# A nanobody against a desulfoferrodoxin iron-binding domain

The target is a desulfoferrodoxin ferrous iron-binding domain-containing protein from Nitrospirota, possibly a single domain of it. Every structure and outcome here is computed, and none has been checked by experiment.

Target sequence: MNRLSSRESPSALEQKHVPAIKAPDTVQAGAWFDVRINVGFMQEHPSTPEHWITKIKLLIDGSEAAESEFKKGGITSSNTVLSIKLASNARLEAIEHCNLHGTWISDPVDIKVT

Starting nanobody: EVKLVESGGGLVQPGGSLRLSCAASGSIFGIIFMGWYRQTPGKQRDLVADILNPHSIEYGDSVKGRFTISRDNTKNTVYLQMNSLKPEDTAVYYCYGNDWRNKKYWGQGTQVTVSS

Predicted starting complex, target first:
Amino acid sequence: MNRLSSRESPSALEQKHVPAIKAPDTVQAGAWFDVRINVGFMQEHPSTPEHWITKIKLLIDGSEAAESEFKKGGITSSNTVLSIKLASNARLEAIEHCNLHGTWISDPVDIKVT
Amino acid sequence: EVKLVESGGGLVQPGGSLRLSCAASGSIFGIIFMGWYRQTPGKQRDLVADILNPHSIEYGDSVKGRFTISRDNTKNTVYLQMNSLKPEDTAVYYCYGNDWRNKKYWGQGTQVTVSS
């Protein structure tokens, strides 16, 4: 499992592969909200028939909650929006798989539930 | 520390146009999503536009087709071209940045007023 190793000077490989999560800081218990996940947090990841992001997984408190699978390179982008609801505070992580460069995980994102 | 500075707000007649700019400075490493929210008194901030790159853009439903967001990473600046403005677009427009850890940074806001 690969992750961001240098926040001040990320490699080109890290810039194209580490997932970024955008979500609200605080949500109401039981209310639906969107989690946006993009691969390539500083540089765009390519999408070609030979080289693309094949899947994105959302983890909630370390457990897999949802997955977007991208079956055809060159025609799918490296992002997804997942609608979820939470009963209590949770920690989100995103995992992605690149068919050439392996599996990468985001830093955690904490969501407060009120 | 991250600083976001908006410019380009003002008073404009219905049907008019404005272009907002937001320059980011300071410890801007890791700011992934940039964009604009707007707020009217007594309401929460609503998404106007959000950009990572030219292929990853989100617009609020009420502004689709009228507003265009763009980003210049060499200047760390995001732009919002607002066309066909309506009185309902009157709001304080906030630049925001969202870093890779989902931390949010906000500008001071710039007033946009659309009225005869």

Numbering is sequential along each chain. In the starting design, CDR1 lays F29, I32 and F33 against the target, reaching its A20, K22, F41 and M42. CDR2 forms salt bridges to target K22 and R36, while CDR3 touches target A23, D25 and D107. Mutated positions always belong to the binder, and each mutant is compared with the working design, the best so far.

## L52I

L52 in CDR2 packs against target N38. The L52I mutant looks like an improvement in predicted binding and becomes the working design. Isoleucine keeps N38 and reaches target R36, while binder F33 adds contacts with target A20 and I21. Branching nearer the backbone may fit this strand surface better.

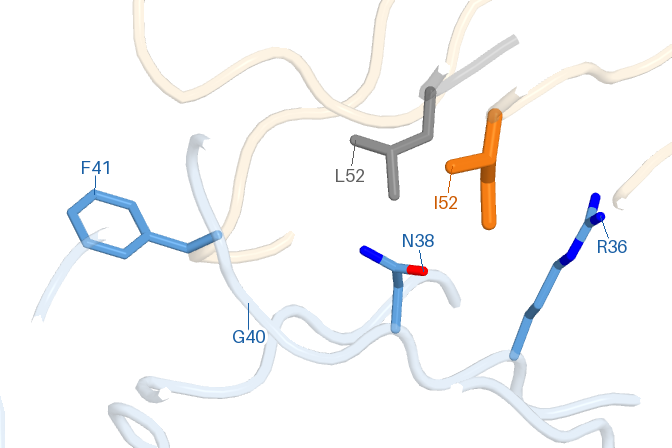
L52I beside target R36, N38, G40 and F41, with the old side chain gray, the new one orange and target residues blue. Dashes in these pictures mark polar contacts in a single prediction; the text counts only contacts that most of the models share.

## N98Y

N98 in CDR3 rests against target K22. Set against the working design, N98Y is predicted to bind far worse. Tyrosine only grazes target I21, and binder F33 loses target A20, I21 and N38. The ring probably crowds the neighboring packing.

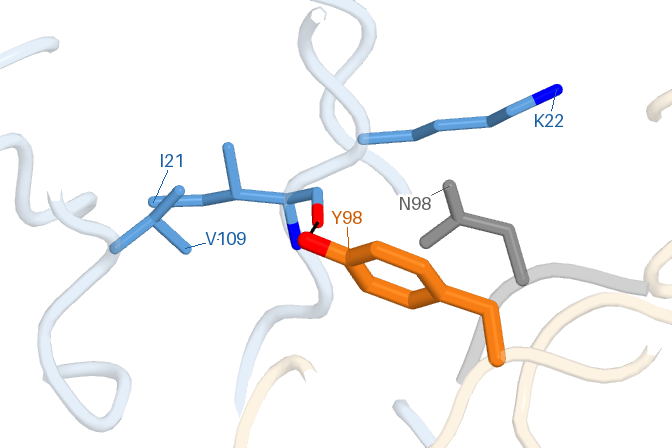
N98Y with target I21, K22 and V109.

## F33Q/D99Y

F33 in CDR1 covers target A20, I21, K22, R36 and N38, while D99 in CDR3 brushes I21. In the model, F33Q/D99Y appears to compromise binding severely. No reliable binding arrangement emerges. Losing the broad aromatic contact is a plausible cause, though this pair cannot separate the mutations.

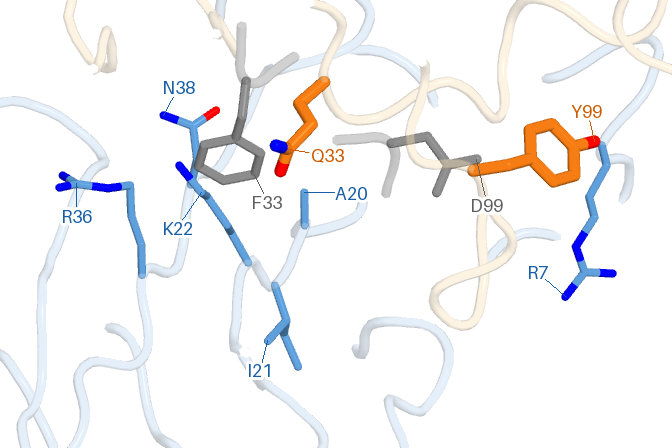
F33Q/D99Y with target R7, A20, I21, K22, R36 and N38.

## G30R/W100S

G30 in CDR1 hardly meets target F41 and M42. W100 in CDR3 packs on target A20 and F41 and hydrogen-bonds to D107. G30R/W100S improves predicted affinity and joins L52I in the working design.

R30 forms a salt bridge with target E8, and the small S100 retains a hydrogen bond to D107. Binder S27 now bonds to the backbone of target E8, and binder F29 settles against target P10 and Q15. A firmer hold on the target's N-terminal segment may explain the gain, but neither mutation can be credited alone.

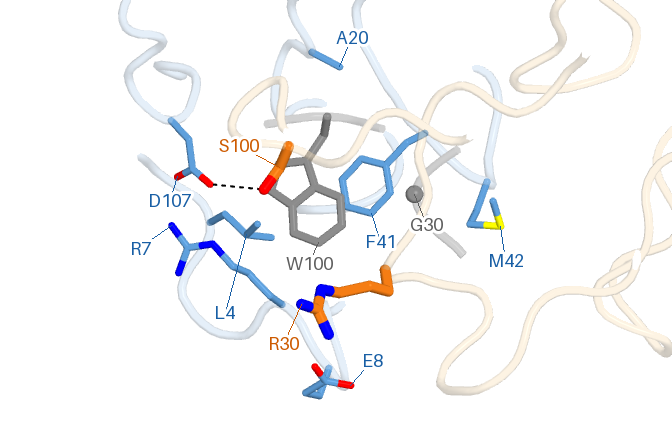
G30R/W100S with target L4, R7, E8, A20, F41, M42 and D107.

## F29Y/I52Q

F29 in CDR1 sits against target P10, Q15 and M42, and I52 now against N38 and F41. The pair F29Y/I52Q worsens modelled binding sharply. Q52 hydrogen-bonds to target N38 and the G40 backbone, but Y29 keeps only M42, and binder S27 and R30 lose their bonds to target E8. The new hydrogen bonds apparently cannot repay the lost contacts.

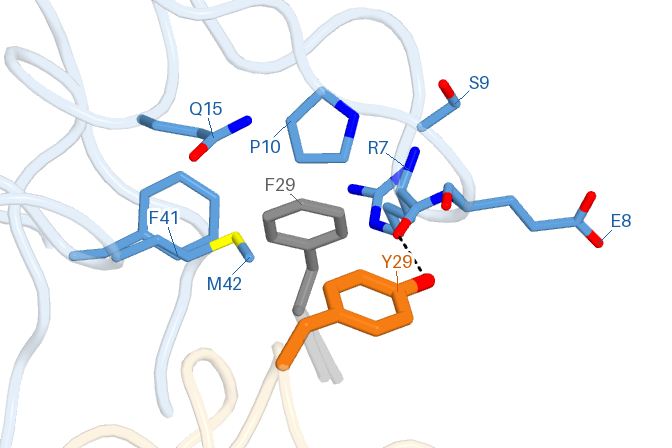
F29Y with target R7, E8, S9, P10, Q15, F41 and M42.

## K104P

K104 in CDR3 hydrogen-bonds to the backbone of target A23 and packs on D25. K104P is a probable wash in the prediction and is not kept. Proline still touches D25 but lacks the hydrogen bond, suggesting that this bond contributes little.

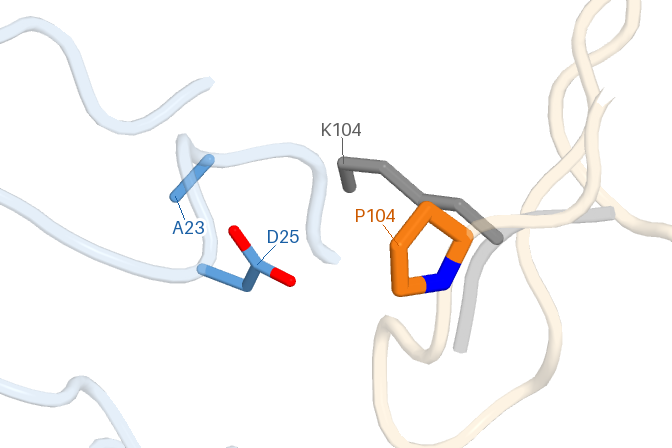
K104P with target A23 and D25.

## N53Y

N53 in CDR2 lies just within reach of target M42, Q43 and E44. The N53Y mutant looks like a large step backward in computed binding. Tyrosine packs on M42, but binder I52 loses target F41 and binder S56 its bond to target N38. Accommodating the ring may disturb CDR2.

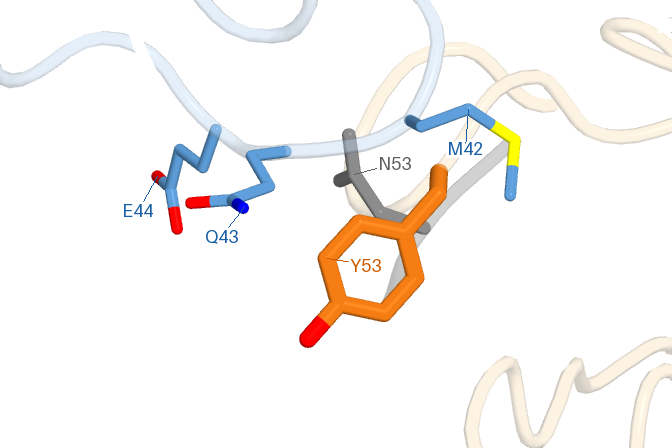
N53Y with target M42, Q43 and E44.

## F29L/I52M

F29 contacts target P10, Q15 and M42, and I52 contacts N38 and F41. Predicted binding of F29L/I52M is far inferior to the working design's. M52 preserves both partners, whereas L29 trades its own for target R7, and the bonds to target E8 disappear. This points toward position 29 without isolating it.

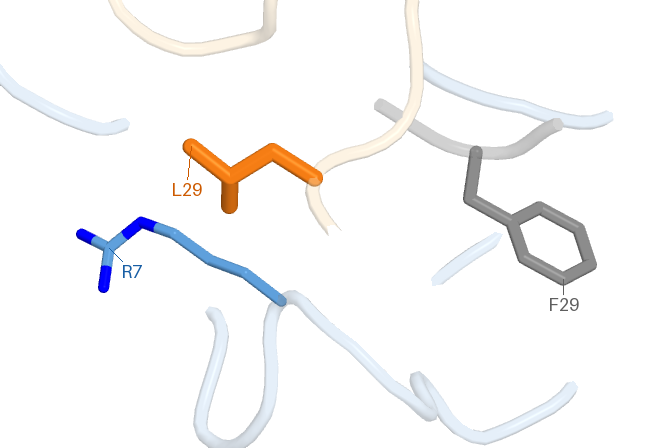
F29L with target R7, the old binder laid onto the new pose.

## S100K

S100 packs against target D107 and hydrogen-bonds to it. By the prediction, S100K badly compromises binding. Lysine gains a salt bridge to D107 and touches target L4, but brings its positive charge close to target R7. Binder R30 also loses its bridge to target E8. Repulsion from R7 may outweigh the new pairing.

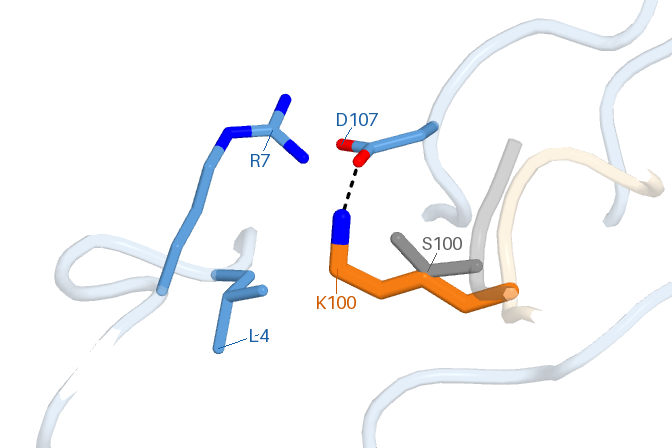
S100K with target L4, R7 and D107.

## F33T/I57W

F33 spans target A20, I21, K22 and R36, while I57 in CDR2 only skims R36. F33T/I57W greatly weakens predicted affinity, and the model finds no dependable pose. Threonine is probably too small to replace the ring, though tryptophan may contribute to the loss.

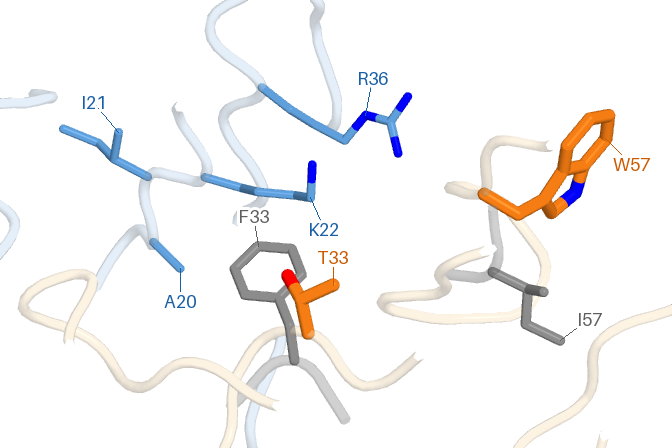
F33T/I57W with target A20, I21, K22 and R36.

## F29K

F29, which packs on target P10, Q15 and M42, now changes alone. F29K makes modelled binding much worse. Lysine makes only glancing contact with target R7, E8 and M42. Together with the tyrosine and leucine mutants, this suggests a site that suits a plain, nonpolar aromatic ring.

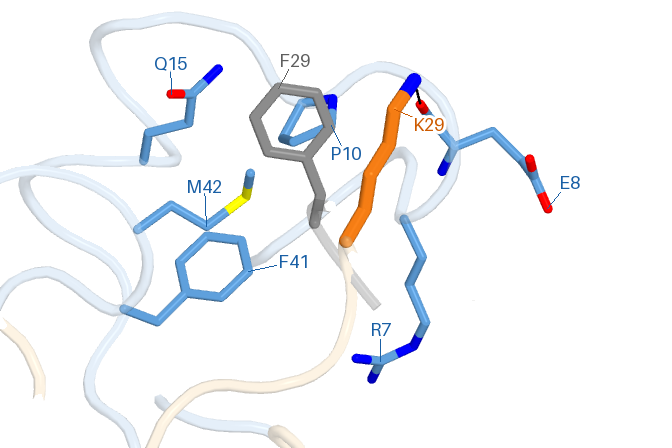
F29K with target R7, E8, P10, Q15, F41 and M42.

## S56T/E58L

In CDR2, S56 hydrogen-bonds to target R36 and N38, and E58 forms a salt bridge with R36. S56T/E58L is a probable impairment to predicted binding. Both replacements merely brush R36, with T56 also near target N79. The lost polar bonds are a likely cause, though each mutation's share is unknown.

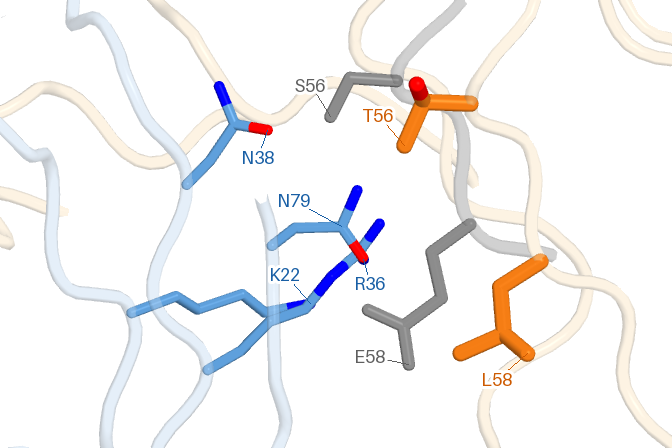
S56T/E58L with target K22, R36, N38 and N79.

## D50E

D50 in CDR2 makes salt bridges to both target K22 and R36. The D50E mutant looks like a major setback in the model. Glutamate keeps K22 but loses R36. With the charge unchanged, the extra methylene probably carries the carboxylate out of position between the basic residues.

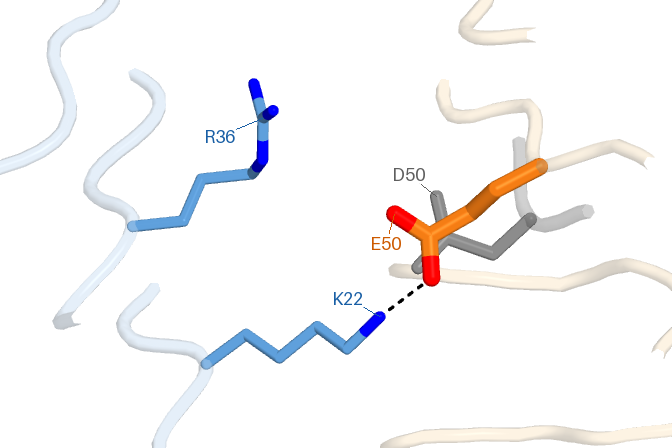
D50E with target K22 and R36.

## S27R

S27 in CDR1 touches target E8 and hydrogen-bonds to its backbone. Compared with the working design, S27R has inferior predicted binding. Despite the nearby acid, arginine finds no lasting partner. Binder F29 loses target P10 and Q15, and binder R30 its salt bridge, so a small residue may help seat the loop.

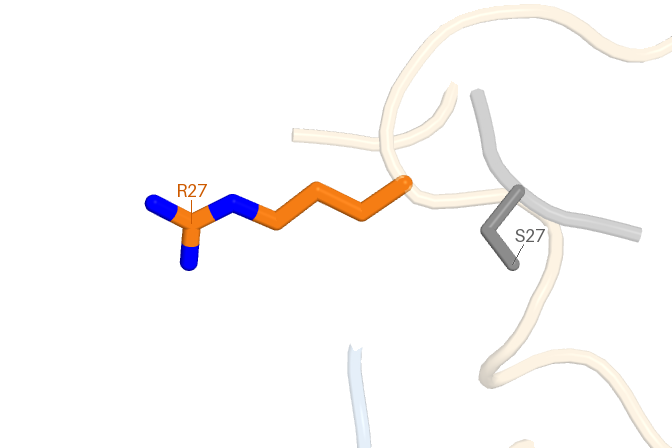
S27R, with the old binder laid onto the new pose and no target residue close enough to draw.

## F33E

This mutant changes only F33, which lies across target A20, I21, K22 and R36. In the calculation, F33E appears to damage binding heavily, leaving no credible pose. Even with basic residues nearby, an acid does not substitute. As with glutamine and threonine, the likely problem is the loss of a broad nonpolar surface.

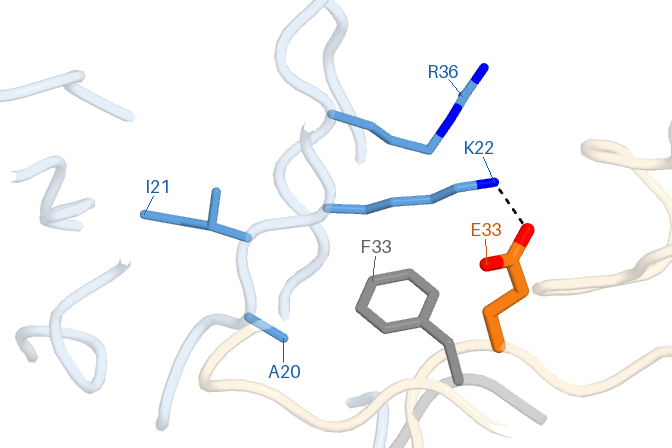
F33E with target A20, I21, K22 and R36.

## N53S/N98K

N53 lightly touches target M42, Q43 and E44, while N98 now hydrogen-bonds to the backbone of target I21. N53S/N98K strongly reduces expected affinity. S53 bonds to target N38 and K98 pairs with target D25, but the nanobody shifts and its F33 leaves target A20 and I21. As with N98Y, a larger residue at 98 may unseat F33, although N53S could share responsibility.

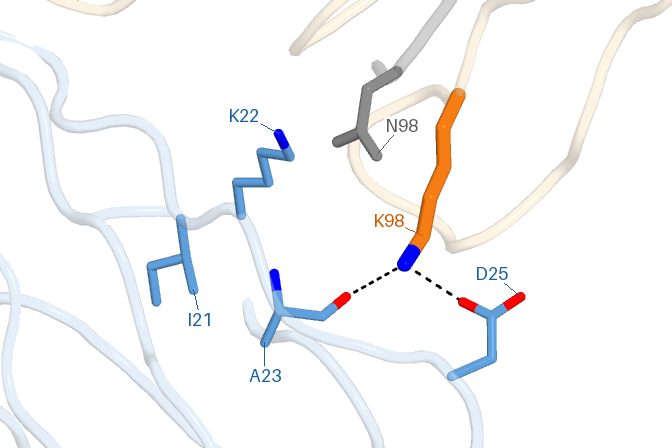
N98K with target I21, K22, A23 and D25.

## I57E

I57 makes only marginal contact with target R36. I57E worsens predicted binding. Glutamate stays just as marginal and forms no salt bridge. The contacts do not clearly explain the decline.

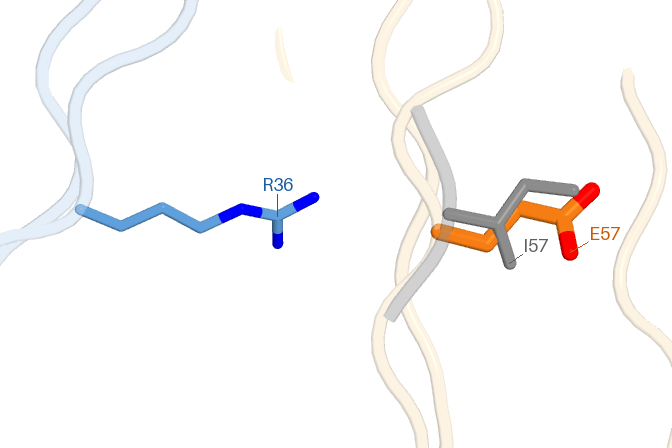
I57E with target R36.

## I52V

I52 packs against target N38 and F41. I52V is computed to be a probable wash and is not adopted. Valine keeps N38 and gives up F41, consistent with branching near the backbone mattering more than reach. Binder S27 loses its bond to target E8 here too, so that recurring loss alone is unlikely to explain other mutants' declines.

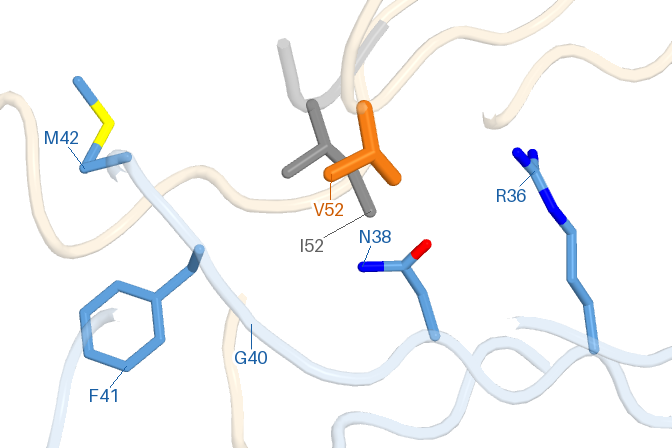
I52V with target R36, N38, G40, F41 and M42.

## The final design

The best design overall is G30R/L52I/W100S. It is predicted to bind far better than the start, with moderate confidence in the modelled interface.

Final nanobody: EVKLVESGGGLVQPGGSLRLSCAASGSIFRIIFMGWYRQTPGKQRDLVADIINPHSIEYGDSVKGRFTISRDNTKNTVYLQMNSLKPEDTAVYYCYGNDSRNKKYWGQGTQVTVSS

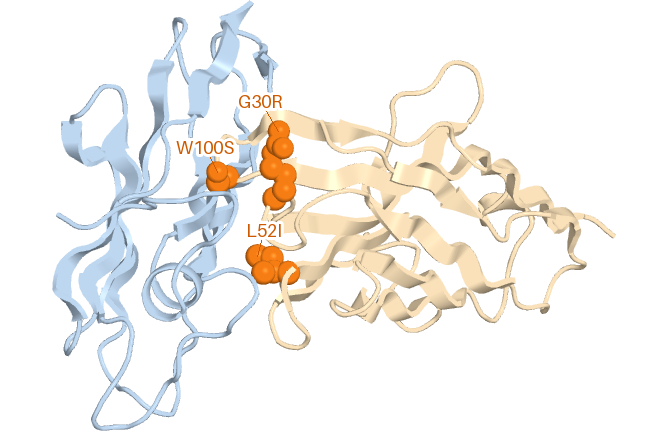
The whole final complex, with the target pale blue, the binder pale orange and side chains that differ from the start as orange spheres.

## What this target wants

The predictions favor phenylalanine at two binder positions: 33, across target A20, I21, K22 and R36, and 29, against target P10, Q15 and M42. They favor the short acid D50 between target K22 and R36, supported by the polar pair S56/E58. Beside target N38, position 52 does best with isoleucine or valine. R30 facing target E8 and S100 facing target D107 are favored as a pair, while position 104 tolerates proline.

The models argue against replacing either phenylalanine, lengthening D50, adding bulk at 27, 53 or 98, placing an acid at 57, or putting lysine at 100 near target R7. A new salt bridge or hydrogen bond is not expected to help when it costs the existing packing.